A binder at this site on methylmalonyl-CoA mutase from Streptomycetaceae had to cover the nonpolar side chains of a largely helical surface while accommodating the arginines and acidic residues around them. The binder was a nanobody of 121 residues.

Target sequence: MSLTVVTCNAQYRGLLACGATSLSVVFDLPTRMGRDSDAPMASGHVGRTGVAVDSVDDMRVLFSGIPLDRISTSMAAGASAAVLVLLYQLVAEEQGVAADRLRGQAARRSRIFPPGPSARLDAELRAYCRSEIPEWFTGPQPAAAPARHGHGSTDPAVEARQAERIAKLRAWRCQERVAEALLRMRRAAAGSDNVVYPMKDALSAGATVGEVCDVLRDTWGTHPPAAADHAGGADPAGATAWRPPDPRSRRGQPFR

Starting binder sequence: QVQLQESGGGLVQAGGSLRLSCAASGRTSDIYGVGWYRQAPGKERELVATIFIFGDANYADSVRGRFTIARDNAKNTVYLQMNSLNPEDTAVYYCNAKALLYSGPGTESYWGQGTQVTVSS

This is the structural model for those sequences.
Amino acid sequence: MSLTVVTCNAQYRGLLACGATSLSVVFDLPTRMGRDSDAPMASGHVGRTGVAVDSVDDMRVLFSGIPLDRISTSMAAGASAAVLVLLYQLVAEEQGVAADRLRGQAARRSRIFPPGPSARLDAELRAYCRSEIPEWFTGPQPAAAPARHGHGSTDPAVEARQAERIAKLRAWRCQERVAEALLRMRRAAAGSDNVVYPMKDALSAGATVGEVCDVLRDTWGTHPPAAADHAGGADPAGATAWRPPDPRSRRGQPFR
Amino acid sequence: QVQLQESGGGLVQAGGSLRLSCAASGRTSDIYGVGWYRQAPGKERELVATIFIFGDANYADSVRGRFTIARDNAKNTVYLQMNSLNPEDTAVYYCNAKALLYSGPGTESYWGQGTQVTVSS
């Protein structure tokens, strides 16, 4: 049993038909780390520990037929929380849902960027939500994520299908609009403007999760990948996604 | 303000190659795309190739497989490698840069003065 946006959508619609008023989404490792499903480092991980979402097209399928003003959605997003919240908002806008009716939350703590830029992104996301989706982060926190089904093994067909979806997106989108929006993100990231606003524009234009995160990696750097990170990065059951600093790594200090 | 300087044009025999350069100066960090256009005598200017920051190169059908566009970000220069040239490639080649405005949400284009490419049969 493989987790895809189609299979997860069917499961969510079933839960809602049985009376659920909240949903929990668990994203796969590449999505949580802000990498596209066709990236070399994503190989063997697509759809394994959660659902792959690479773009607004995927988020649209995931919530197809689900009125976003009538549920609260918890996202186990990890490092890519801002991107996933924005994708969710874009789908809600396509449904005509008023911004003040969106309720949910996302898991915190980015492991993509160094501590300073990660704290900045968290603060800018909160400021963005306060202004643009004001009921996000204000509702009660759901108790627990639902059990993860169909886990443990990679399905090559799922990975190939997801790569095909990305290729179609890139062929269909306006490359100029995407490039313009991504450069506006770089400008904001290099300066002091809130990056979440141009990030939404890029995602709306058809930028992928990986492309958006790559702009920020190029500007802010990457949280250092010590050898222990690669060995410990395969501990999805640990649930924190965050590892304590290794004395051999460059930073033993807590994140500010 | 972006300024563009094309170079590398000239006279070449059919089947030959040329490499055009488009060097950008000024506010080059605002550029999100560069394209090469060409205009033959009596014809409208046509797009030849484009390359966008963060994106793939794109080519007109008439040059696909023969021309290659590439960026050297360290030099703020975009190159057009033109192989297997034929007389129909004879034109003035113009570099175009698309950039964000310094302030505000708009964009603008900048053009070079052009460089002549002549392919003799």

All structures and changes in binding were predicted by computer, and none was measured. Residues were numbered sequentially along each chain, not by an antibody scheme. Every mutated residue belonged to the binder, and its contact partners to the target. Each variant was made from, and compared with, the best design so far, termed the working design.

The first variant combined Tyr32 to Phe in CDR1, Asn58 to Asp in CDR2 and Pro105 to His in CDR3. Tyr32 had hydrogen-bonded to Glu176 and packed against it, Ala179, Glu180 and Leu183; Asn58 had grazed Gln175, and Pro105 had made a backbone hydrogen bond to Arg184. Modeling suggested that the binder lost much of its affinity. No reliable pose emerged, and the loss could not be assigned to one mutation.

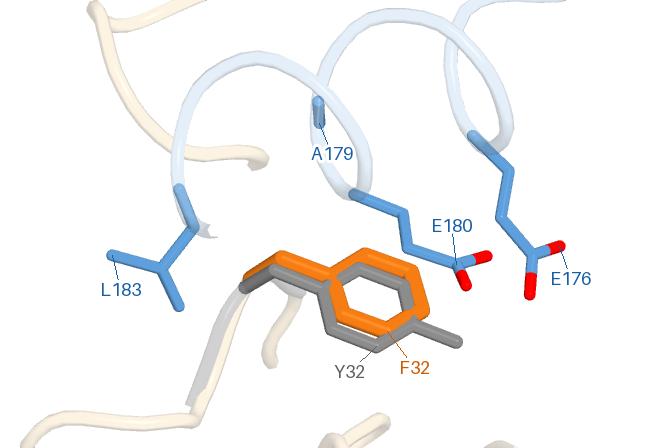
Tyr32 to Phe overlaid on the earlier pose, with the old side chain gray, the new one orange and target Glu176, Ala179, Glu180 and Leu183 blue. Each close-up shows one of several predicted models, with close polar atoms joined by dashes; only those that persist from model to model count as bonds in the text.

Gly106 to Met altered a CDR3 residue whose backbone had hydrogen-bonded to Arg184. Relative to the working design, predicted binding deteriorated sharply. The binder could not be placed with confidence; the loop may have needed glycine's conformational freedom, or lacked room for a large side chain.

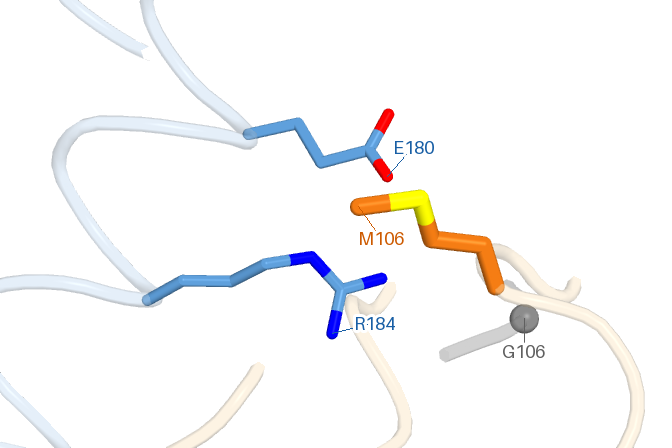
Gly106 to Met overlaid on the earlier pose, beside target Glu180 and Arg184.

Tyr32 to Phe was next combined with Phe52 to Tyr and Pro105 to Arg. Phe52, in CDR2, had rested against Gln175, Glu176 and Ala179, sharing the last two with Tyr32, while Pro105 had bonded to Arg184. In predicted binding, the variant was severely impaired. Its pose was uncertain; repulsion between the new arginine and target Arg184 was one possible cause.

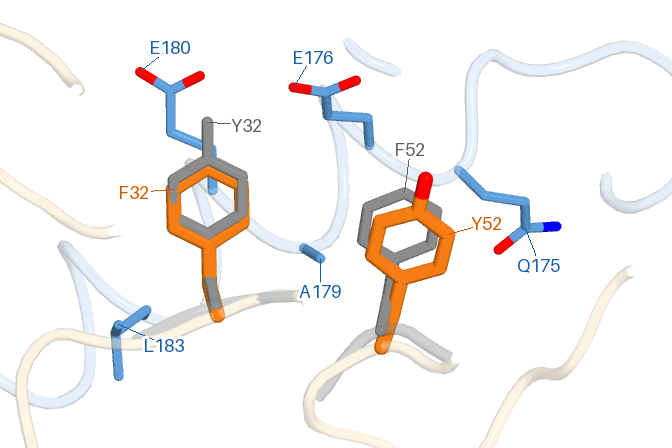
Tyr32 to Phe and Phe52 to Tyr on the earlier pose, with target Gln175, Glu176, Ala179, Glu180 and Leu183.

Another variant carried Asp30 to Gln, Tyr32 to Glu and Tyr102 to Phe. Asp30 in CDR1 had formed a salt bridge with Arg187, which Tyr102 in CDR3 had brushed, and Tyr32 had lain against Glu176 and Glu180. Given these mutations, binding was expected to fall far short of the working design's. No dependable complex was obtained. Plausibly, the variant both forfeited a charge pair and set a carboxylate beside two target glutamates.

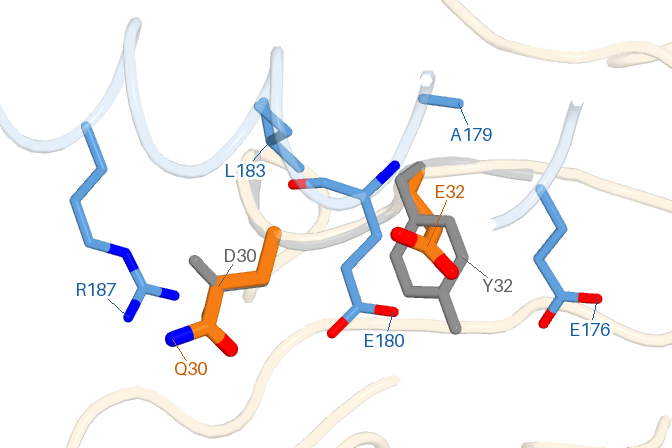
Tyr32 to Glu and Asp30 to Gln on the earlier pose, with target Glu176, Glu180, Leu183 and Arg187.

Tyr32 to Phe was then paired with Tyr102 to Leu, changing the hydrogen-bond partner of Glu176 and a residue in marginal contact with Arg187. The binder was now predicted to bind more readily, and it became the working design. Phe32 lost the hydrogen bond but still covered Glu176, Ala179, Glu180 and Leu183, while Leu102 only skimmed Arg187. A nonpolar ring may have suited this helix face, although the contacts did not show which mutation supplied the gain.

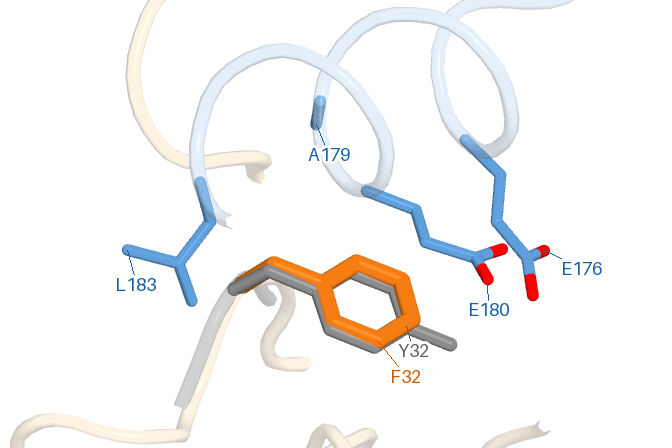
Tyr32 to Phe beside target Glu176, Ala179, Glu180 and Leu183.

On this background came Phe32 to Asp, Lys98 to Thr and Leu101 to Trp. Phe32 had covered the helix from Glu176 to Leu183; in CDR3, Lys98 had leaned on Glu176 and the Leu101 backbone had hydrogen-bonded to Arg187. Modeling indicated a large loss of affinity. The pose was unresolved, but adding an acid and removing a lysine probably suited the target's glutamates poorly.

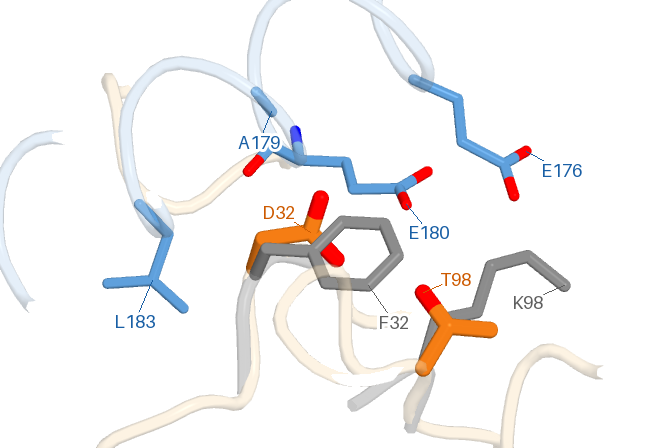
Phe32 to Asp and Lys98 to Thr on the earlier pose, with target Glu176, Ala179, Glu180 and Leu183.

Phe52 to Ser, Phe54 to Ile and Pro105 to Asp were introduced together. Phe52 had contacted Gln175, Glu176 and Ala179, its CDR2 neighbor Phe54 had packed against Leu182, Arg186 and Val215, and Pro105 had only grazed Arg184 in this background. Against the working design, predicted binding declined steeply. New contacts could not be assigned reliably; serine was perhaps too small to replace the ring at position 52.

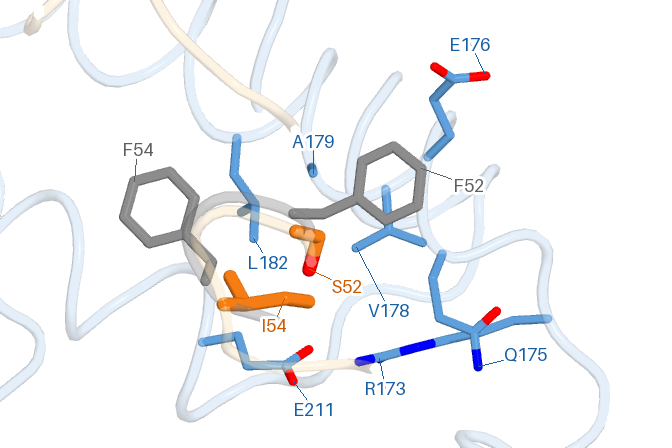
Phe54 to Ile and Phe52 to Ser, with target residues including Gln175, Glu176, Ala179, Leu182 and Glu211.

The next variant comprised Phe32 to Tyr, Phe52 to Leu and Gly106 to Phe. Both original rings had lain on Glu176 and Ala179, and Gly106 had bonded to Arg184. Its computed binding was greatly impaired, with no trustworthy pose. Because Tyr32 had been accommodated in the starting design and Met106 alone had been damaging, bulk at position 106 was a likely contributor.

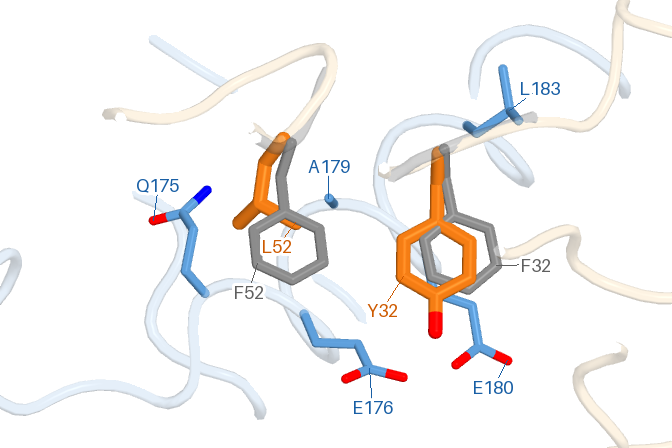
Phe32 to Tyr and Phe52 to Leu on the earlier pose, with target Gln175, Glu176, Ala179, Glu180 and Leu183.

Phe32 to Gln was tested with Ile53 to Leu and Thr107 to Tyr. Phe32 and the CDR3 residue Thr107 had both pressed against Glu180, whereas Ile53 in CDR2 had lightly touched Ala179, Leu183 and Arg186. The variant was expected to bind far more weakly than the working design. Its placement was doubtful. A polar amide may have replaced the ring poorly, though either accompanying mutation could have contributed.

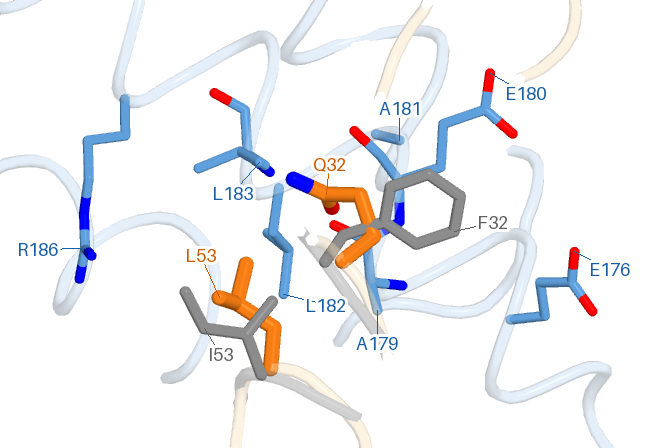
Phe32 to Gln and Ile53 to Leu on the earlier pose, with target residues including Ala179, Glu180, Leu183 and Arg186.

Phe54 to Leu and Lys98 to Tyr changed one residue that had packed against Leu182, Arg186 and Val215 and another that had met Glu176. So mutated, the binder was predicted to engage the target much less readily. No clear pose was found; losing the positive charge near Glu176 offered a possible explanation, but that mutation was not isolated.

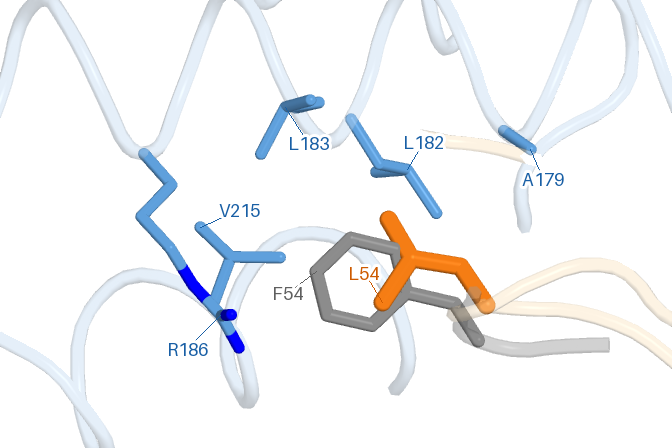
Phe54 to Leu on the earlier pose, with target Ala179, Leu182, Leu183, Arg186 and Val215.

Phe32 to Leu, made alone, replaced the ring spanning Glu176, Ala179, Glu180 and Leu183. Modeling suggested that the binder lost affinity. Leu32 packed against only Ala179 and Glu180, and a new salt bridge from binder Lys98 to Glu176 did not make up the difference. The position apparently needed the breadth of a ring as well as nonpolar character.

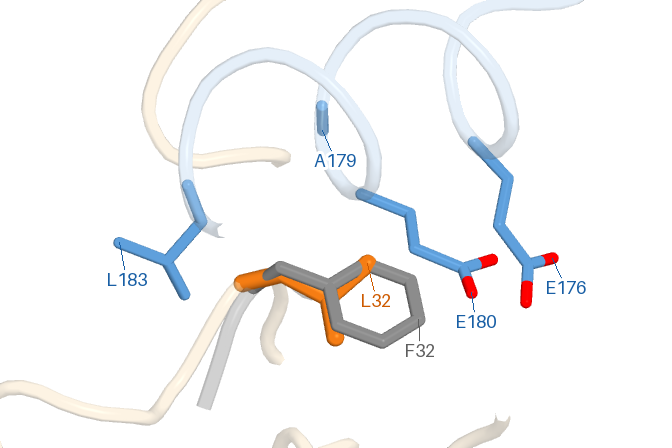
Phe32 to Leu beside target Glu176, Ala179, Glu180 and Leu183.

Asp56 to Arg reversed the charge of a CDR2 residue that had made no consistent contact with the target. Relative to the working design, predicted binding improved, and the mutation was carried forward. Arg56 only brushed Arg170 and Gln175, contacts too slight to explain the gain.

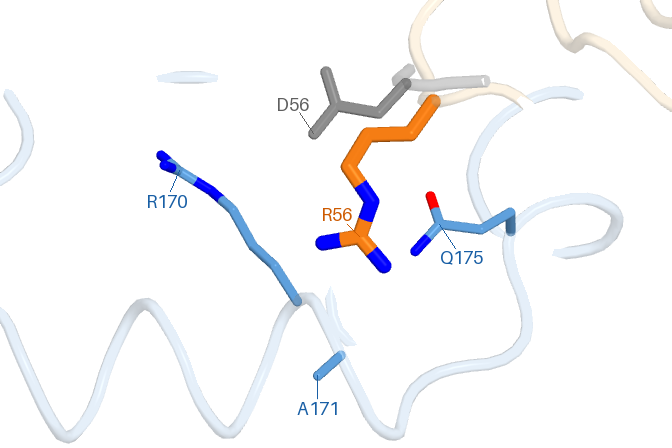
Asp56 to Arg beside target Arg170, Ala171 and Gln175.

Phe52 to Tyr, Phe54 to Leu and Pro105 to Ser followed. Phe52 had lain against Gln175, Glu176 and Ala179, and Phe54 against Leu182, Leu183, Arg186 and Val215, while Pro105 had grazed Arg184. In modeled binding the variant was improved, and it became the working design. The pose shifted: Tyr52 kept the same partners, Leu54 moved onto Glu211, Asp214 and Val215, and Ser105 made a backbone hydrogen bond to Arg184. Binder Ile53 now packed against Leu182, and binder Arg56 against Arg170, although close to the like charge of Arg173. A reseated CDR2 may have underlain the gain, but no single mutation could be credited.

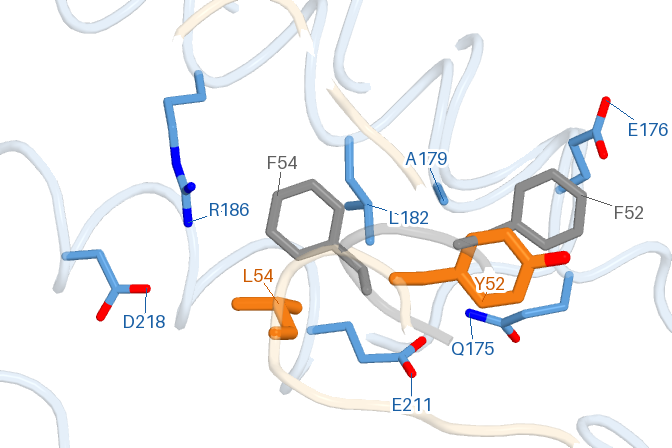
Phe54 to Leu and Phe52 to Tyr, with target residues including Gln175, Glu176, Ala179, Leu182 and Glu211.

Ile31 to Leu in CDR1 and Leu102 to Phe altered residues that had lightly touched Leu183 and Arg187, respectively. The variant was expected to bind about as well as the working design and was not adopted. Both contacts stayed marginal, though binder Asn58 gained packing against Gln175. These peripheral positions seemed to tolerate such nonpolar exchanges.

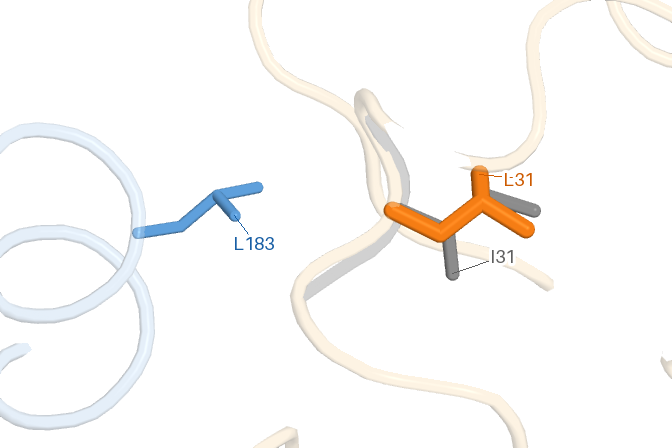
Ile31 to Leu beside target Leu183.

Ser29 to Ile changed a CDR1 residue in glancing contact with Leu183. Modeling pointed to a large drop in affinity, without a reliable pose. The old contact did not account for this; a branched, nonpolar side chain may have disturbed the loop bearing Asp30 and Phe32.

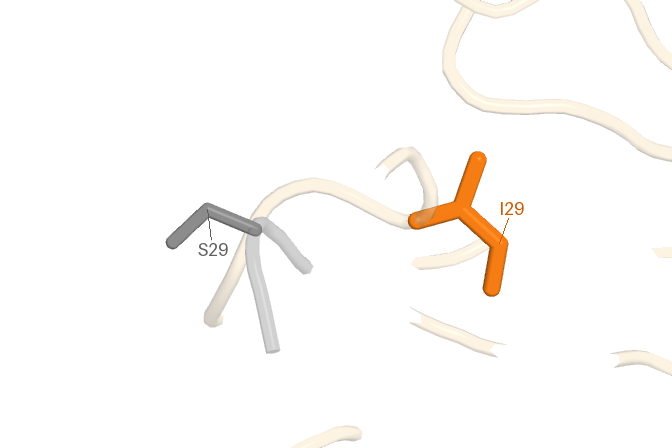
Ser29 to Ile on the earlier pose, with no target residue near enough to be drawn.

Ile31 to Ala, Phe32 to Leu and Leu100 to Asn all involved neighbors of target Leu183. Ile31 had grazed it, Phe32 had covered it, and Leu100 in CDR3 had packed against it, Arg184 and Arg187. Compared with the working design, predicted binding deteriorated severely, and the pose was indeterminate. Leu32 alone had cost less in an earlier background, suggesting that further thinning of the nonpolar cover around Leu183 compounded the loss.

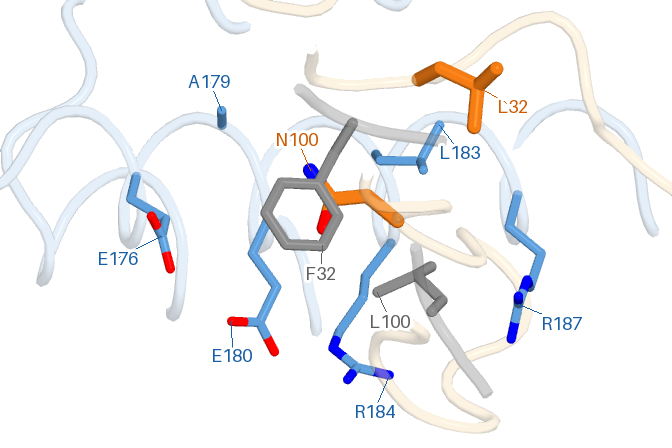
Phe32 to Leu and Leu100 to Asn on the earlier pose, with target Glu176, Ala179, Glu180, Leu183, Arg184 and Arg187.

The best design overall carried Tyr32 to Phe, Phe52 to Tyr, Phe54 to Leu, Asp56 to Arg, Tyr102 to Leu and Pro105 to Ser. It was predicted to bind far better than the starting design, through a confidently modeled interface.

Final binder sequence: QVQLQESGGGLVQAGGSLRLSCAASGRTSDIFGVGWYRQAPGKERELVATIYILGRANYADSVRGRFTIARDNAKNTVYLQMNSLNPEDTAVYYCNAKALLLSGSGTESYWGQGTQVTVSS

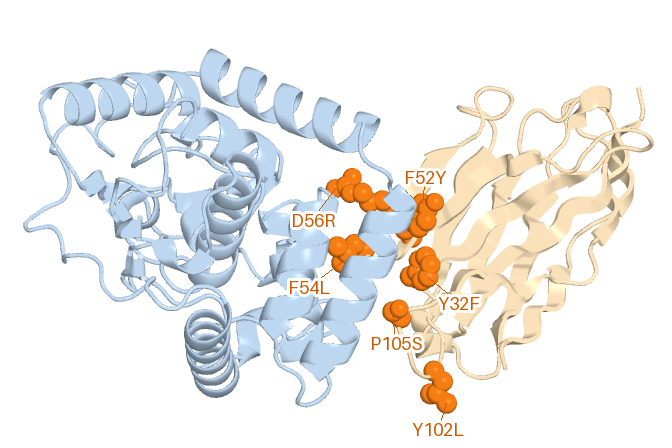
The final complex, with the target pale blue, the binder pale orange and side chains that differ from the start as orange spheres.

The predictions favored aromatic rings at binder positions 32 and 52, resting on target Glu176 and Ala179, with aliphatic Ile53 and Leu100 around Leu183 and Leu54 against Val215. The favored design bordered this core with complementary charges: Asp30 bridged to Arg187, Lys98 lay against Glu176, and Arg56 bridged to Glu211 despite nearby target arginines. Its CDR3 made backbone hydrogen bonds from Leu101 to Arg187 and from Ser105 and Gly106 to Arg184. Single mutations argued for keeping a ring at position 32, glycine at 106 and serine at 29, and for arginine over aspartate at 56. Less certainly, because the evidence came from combined mutations, the predictions disfavored acidic or amide side chains at 32, removal of the ring at 52, and replacement of Asp30, Lys98 or Leu100.